# Designing a minibinder for an ArnR1-like winged helix-turn-helix protein

An arginine in an arginine-rich loop is the landmark of this site, which also takes in a tyrosine and parts of nearby helices. The target is the ArnR1-like winged helix-turn-helix domain-containing protein of Candidatus Methanomassiliicoccus intestinalis. All structures and effects described here come from computer prediction, and none is measured.

Target sequence: MKTVLDMSGAVSIITYLLECDDEPYISDLHFINDNHKFLVSVLERLQNDGVIVLKEQKVRRSRKVSLTEKGKQVAELLKQAEDLIND

Starting binder, 92 residues: YDIFEKFIKQLDVSEFSSEARNFLYEYAYDLEDEIIDEFEAADGQLSDQEILDRFLKKIQYDVDEEEDIDEIEKEKIKDTLTKFVRNIIAQQ

Predicted complex (target, then binder):
Amino acid sequence: MKTVLDMSGAVSIITYLLECDDEPYISDLHFINDNHKFLVSVLERLQNDGVIVLKEQKVRRSRKVSLTEKGKQVAELLKQAEDLIND
Amino acid sequence: YDIFEKFIKQLDVSEFSSEARNFLYEYAYDLEDEIIDEFEAADGQLSDQEILDRFLKKIQYDVDEEEDIDEIEKEKIKDTLTKFVRNIIAQQ
Repeated sequence: MKTVLDMSGAVSIITYLLECDDEPYISDLHFINDNHKFLVSVLERLQNDGVIVLKEQKVRRSRKVSLTEKGKQVAELLKQAEDLIND
Repeated sequence: YDIFEKFIKQLDVSEFSSEARNFLYEYAYDLEDEIIDEFEAADGQLSDQEILDRFLKKIQYDVDEEEDIDEIEKEKIKDTLTKFVRNIIAQQ
């Protein structure tokens, strides 16, 4: 089984969520990975690993994405790694 | 072979607000499997038209209950999902 960080778009999702002012809908992440079913599988894996939460909206089948406290720590480390590569 | 991905790639999503777009994708994501499950549960006791009518009624009810989507977008969503359901049923 691959590490979740090897899944297409996973690192970008995590680092994007750190800088996001709002909790985006799943489909708001299509600019990272436009294959919706695969995107959902990545997000479900990230939730299972404790990195994100998928929050259902009260009266509709829509899910918003946010980082957990663990996810924020992961995002900070990934951001630092990216900054070092680009330095 | 993926009816959902073909259907999604054909949509012009620029016409939808973020809320409506996300509802459309999330609602459609599970719908194909739900329809296939209904065909299996019916075990030949329901016609294609009866299954279609059940899902169209369900779609109408679920879409109409959304509070954050305006009525114009709701009608577009219903039209879009109707085409999707018909396509899935035609493949069965």

That arginine is the target's R61. The binder meets it with its second helix, which also reaches the target's Y25, S27, D28 and R63, while its first helix lies by the target's H36 and K37. Replacements are always in the binder, and each candidate is built on and compared with the current lead, initially the starting design.

1. Assume D2E, E5D, E19D and E26R are introduced together. Is binding predicted to drop? Yes, and no reliable pose emerges. In the lead, binder D2 and E5 contact target K37, E19 rests on target Y25, and E26 forms a salt bridge with target R63. An arginine facing arginines may be repelled, but no replacement can be singled out.

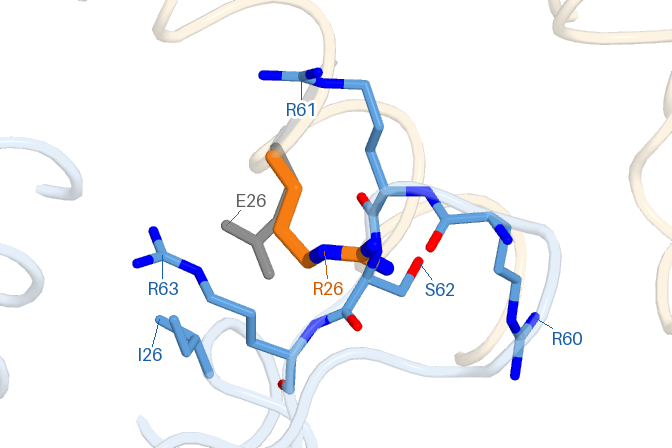
E26R, laid onto the earlier pose near target R61 and R63, with the old side chain gray, the new one orange and target residues blue. The close-ups each come from a single predicted structure, whose polar contacts are dashed; some don't hold up in repeat predictions, and the text doesn't count them.

2. Should the N22F candidate bind worse than the current lead? Yes, it is predicted to, and its placement becomes uncertain. Binder N22 hydrogen-bonds to the side chain and backbone of target S27. A phenyl ring cannot make those bonds and may be too bulky.

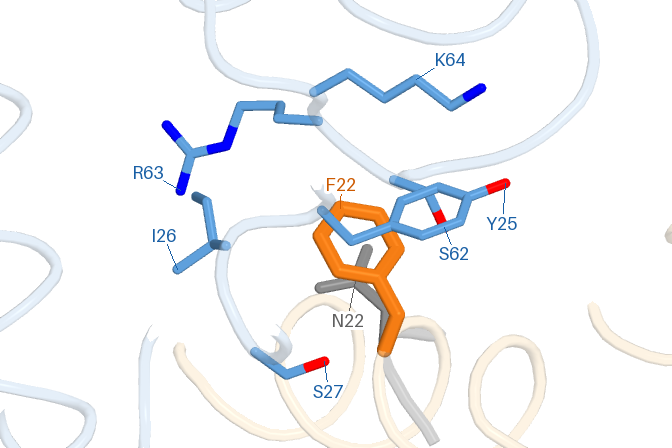
N22F, laid onto the earlier pose near target Y25, I26 and S27.

3. Is F4Q predicted to enhance affinity, reduce it or be neutral? Roughly neutral, so the lead stays. Binder F4 lies against target H36 and K37, whereas glutamine only grazes K37. Binder D2 loses its salt bridge, but I3 gains contact with target K37 and F38, and E5 with target H36, which may compensate.

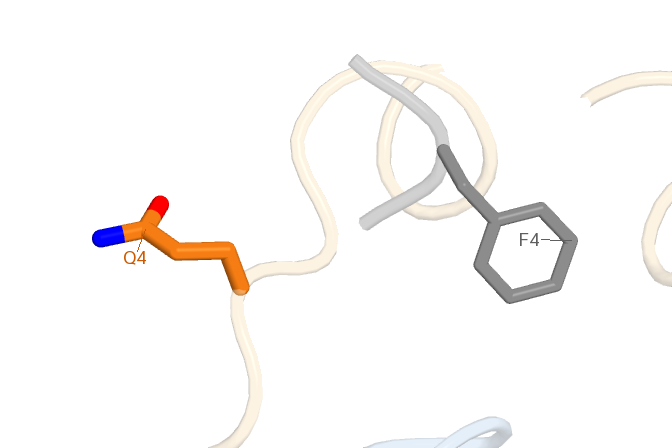
F4Q, with the old binder laid onto the new pose and no target residue close enough to draw.

4. With E19W, is binding expected to fall? Yes, and the model finds no dependable docking. Binder E19, in the second helix, rests against target Y25. Tryptophan's double ring may be too large for that space.

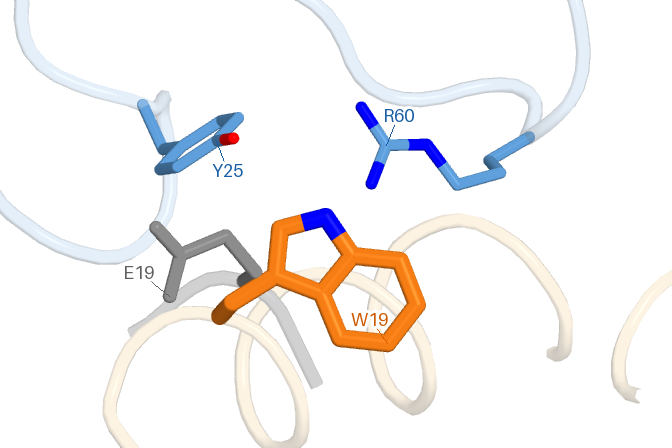
E19W beside target Y25 and R60.

5. Should E26P with E65R bind less well than the lead? Yes, the prediction is worse, with an unsettled pose. Binder E26 bonds to target R63, while E65 has no steady partner. Proline removes the acid and could distort the second helix, although E65R may also contribute.

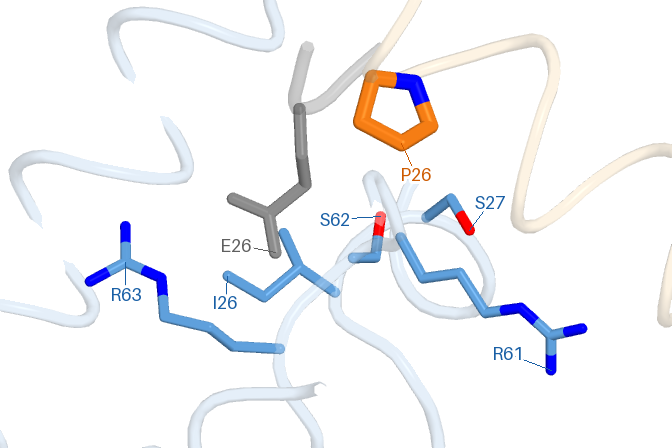
E26P near target R61, S62 and R63.

6. How does F23Q classify for predicted affinity? As reducing, with no trustworthy pose. Binder F23 only brushes target R60 and S62, so its contacts explain little. The ring may help support the binder's own fold.

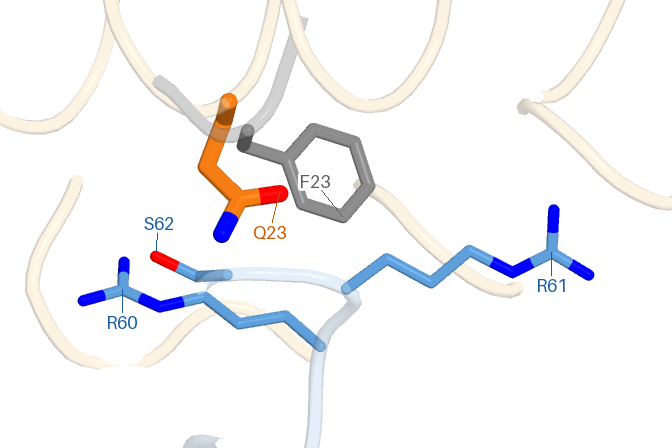
F23Q beside target R60, R61 and S62.

7. Suppose D33E is made. Does predicted binding drop? No, it rises, and this candidate becomes the current lead. Neither acid at this second-helix position holds a steady target contact. Binder E5 loses a hydrogen bond to target K37 and binder Y25 loses contact with target S27, so the contacts leave the gain unexplained.

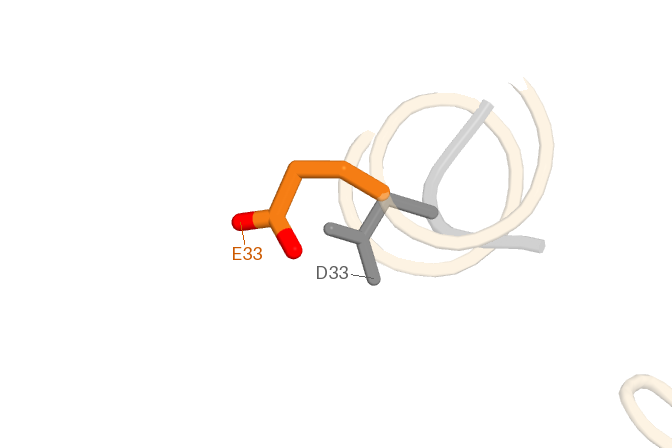
D33E, with no target residue close enough to draw.

8. Should R21Y, Y29F, K58S and E66L together bind worse than the lead? Yes, far worse by prediction, and the pose is doubtful. Binder R21 pairs with target D28, and Y29 lies against target H36, K37 and V40. Binder E66 skims the arginine loop, and K58 has no regular partner. Losing the R21 salt bridge is one possible cause among several.

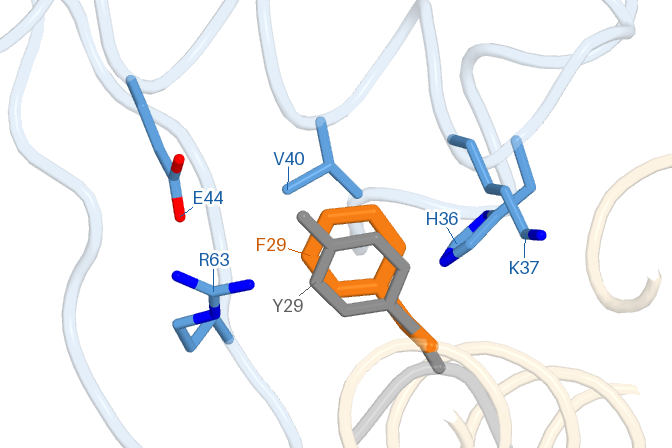
Y29F, laid onto the earlier pose near target H36, K37 and V40.

9. Is E19F with Y61E predicted to be enhancing, reducing or neutral? Enhancing, and the pair enters the lead. Binder F19 keeps the contact with target Y25 and adds target S62, perhaps filling the space better. Position 61, in the binder's third helix, has no steady contact either way, though its new charge could suit the basic loop. Their contributions cannot be separated.

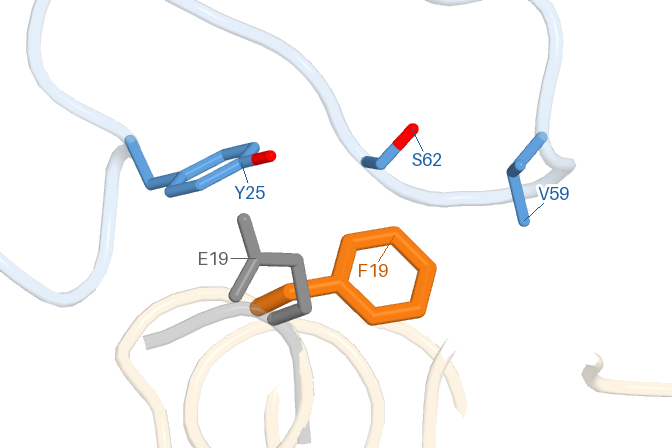
E19F beside target Y25, V59 and S62.

10. Assume F19S follows. Is binding predicted to weaken? Yes, sharply, and the binder has no reliable placement. Serine is probably too short to cover target Y25 and S62 as phenylalanine does.

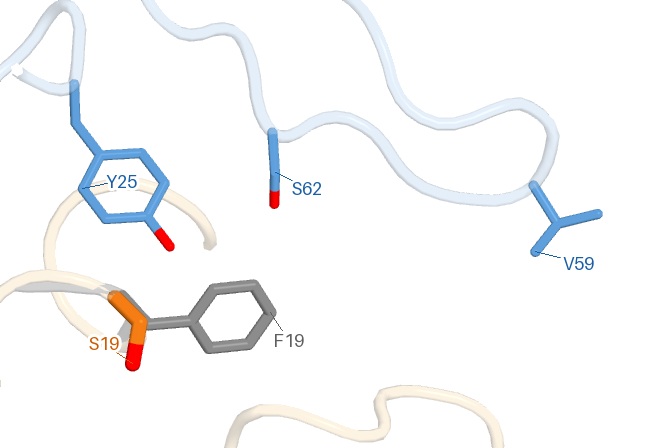
F19S beside target Y25, V59 and S62.

11. Should D62E bind worse than the current lead? No, it is predicted to bind better and is carried forward. In the binder's third helix, D62 only grazes target R60, while E62 forms a salt bridge with target R61. The extra methylene probably brings the charge within reach.

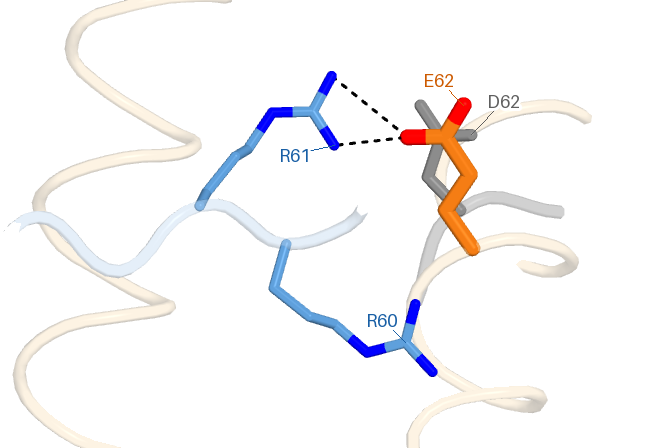
D62E beside target R60 and R61.

12. Where does N22V fall in predicted affinity? It is strongly reducing, with an uncertain pose. Binder N22 now hydrogen-bonds to target S27 and the backbone of target I26. Valine, like phenylalanine, has no polar side-chain atoms, which suggests that this position needs them.

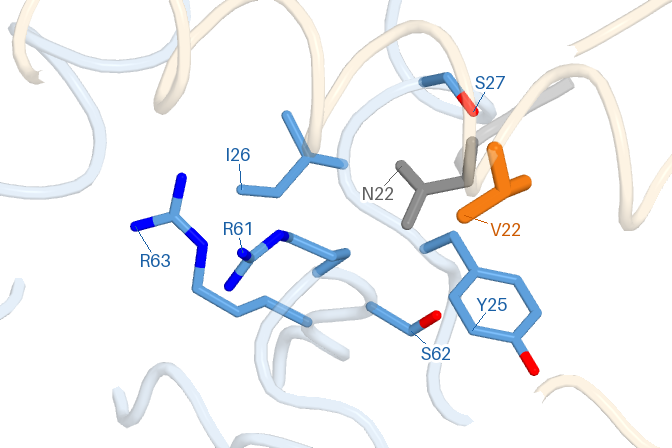
N22V near target Y25, I26 and S27.

13. If E26D is introduced, is binding expected to drop? Yes, by a large margin, and no convincing pose remains. Binder E26 lies along target R61 and bonds to the side chain and backbone of target R63. Aspartate keeps the charge but may fall short in this setting.

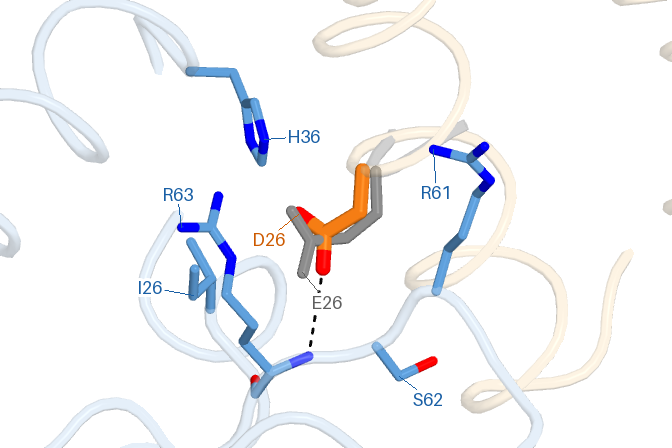
E26D near target R61, S62 and R63.

14. Should F19E, N22E, E26D and Y27L together bind worse than the lead? No, the prediction improves, and all four are kept. Binder E19 adds hydrogen bonds to target Y25 and S62, which phenylalanine could not offer, and touches target Q57 and V59. Binder E22 retains hydrogen bonds to target I26 and S27, and L27 takes over tyrosine's contact with target R61. Binder D26 forms salt bridges with target R61 and R63. Since E26D fares badly alone, its effect seems to depend on its neighbours, and no single replacement earns the credit.

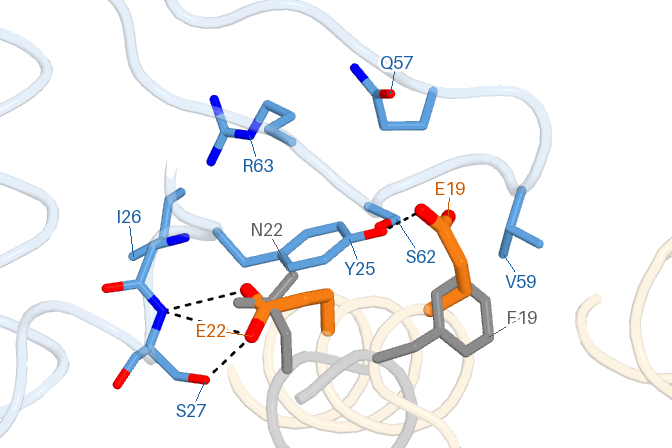
N22E and F19E near target Y25, I26, S27 and S62.

15. Is A20V predicted to enhance affinity, reduce it or leave it level? To reduce it greatly. Neither residue contacts the target steadily, but nearby bonds shift. Binder S18 gains hydrogen bonds to target S27 and D28, R21 loses its bond to target S27, and E19 reaches target S62 through its backbone instead of its side chain. The bulkier valine may nudge the second helix.

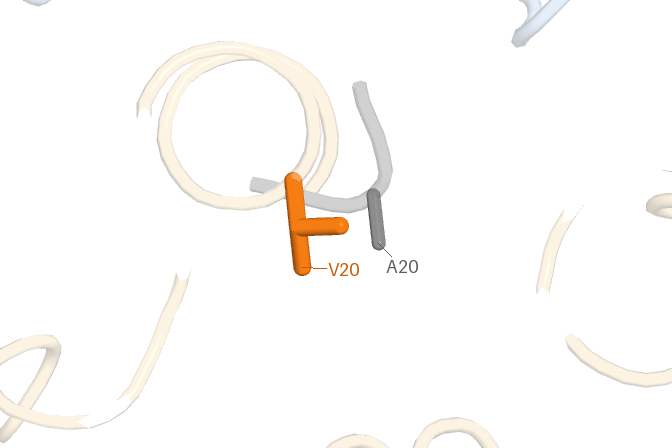
A20V, with no target residue close enough to draw.

16. Assume R21Y, L27A, E32K and I69M are combined. Does predicted binding fall? Yes, steeply, leaving the docking in doubt. Binder R21 and E32 form salt bridges with target D28 and K37 respectively, and L27 and I69 rest on target R61 and V59. Removing one charge and reversing another could be costly, but neither is tested alone.

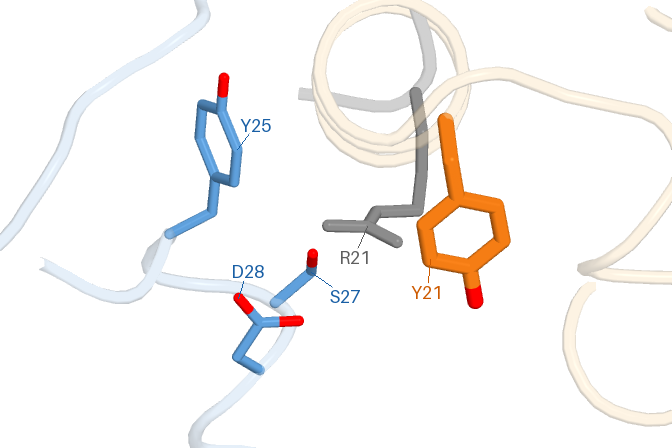
R21Y near target Y25, S27 and D28.

17. Should Y1S with I69V bind worse than the current lead? Yes, it is predicted to be far worse. Binder Y1 has no steady contact, and S1 merely brushes target K37. In a binder loop, V69 still touches target V59 as isoleucine does, while binder E19 loses its hydrogen bond to target S62. These small shifts hardly explain so large a drop.

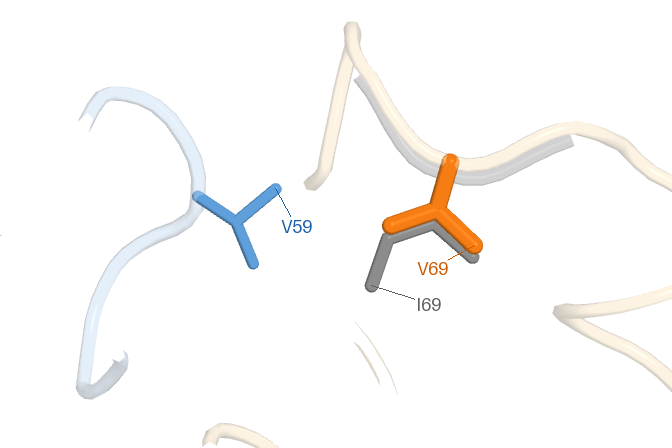
I69V beside target V59.

The best design is candidate 14, predicted to bind far better than the start and with a confidently modelled interface. It carries N22E, E26D, Y27L, D33E, Y61E and D62E, with position 19 back at glutamate.

Its sequence: YDIFEKFIKQLDVSEFSSEAREFLYDLAYDLEEEIIDEFEAADGQLSDQEILDRFLKKIQEEVDEEEDIDEIEKEKIKDTLTKFVRNIIAQQ

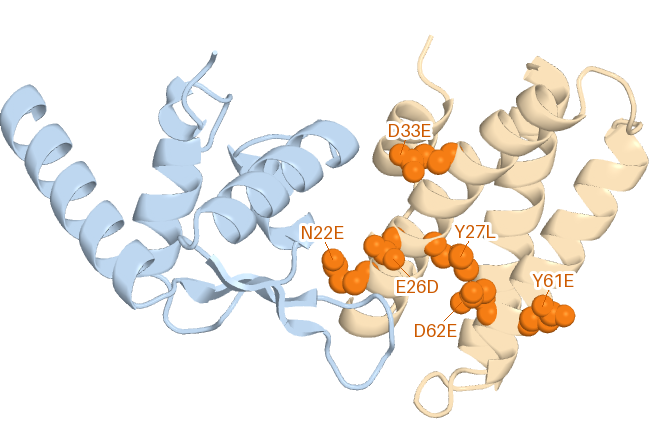
The whole final complex, with the target pale blue, the binder pale orange and side chains that differ from the start as orange spheres.

The predictions favor acids around the target's R60, R61 and R63, supplied by binder positions 26, 30, 62, 65 and 66. Length matters too: glutamate is preferred at 62, and aspartate at 26 succeeds only alongside other replacements. Binder 22 suits a hydrogen-bonding side chain, asparagine or glutamate, facing target I26 and S27. Binder 19 suits glutamate or phenylalanine against target Y25 and S62.

The best model also pairs binder R21 with target D28 and binder E32 with target K37, and sets binder F23, L27 and I69 against the target's V59 and R61. Position 4 tolerates glutamine. The predictions argue against nonpolar residues at 22, serine or tryptophan at 19, glutamine at 23 and valine at 20, and, less directly, against arginine or proline at 26.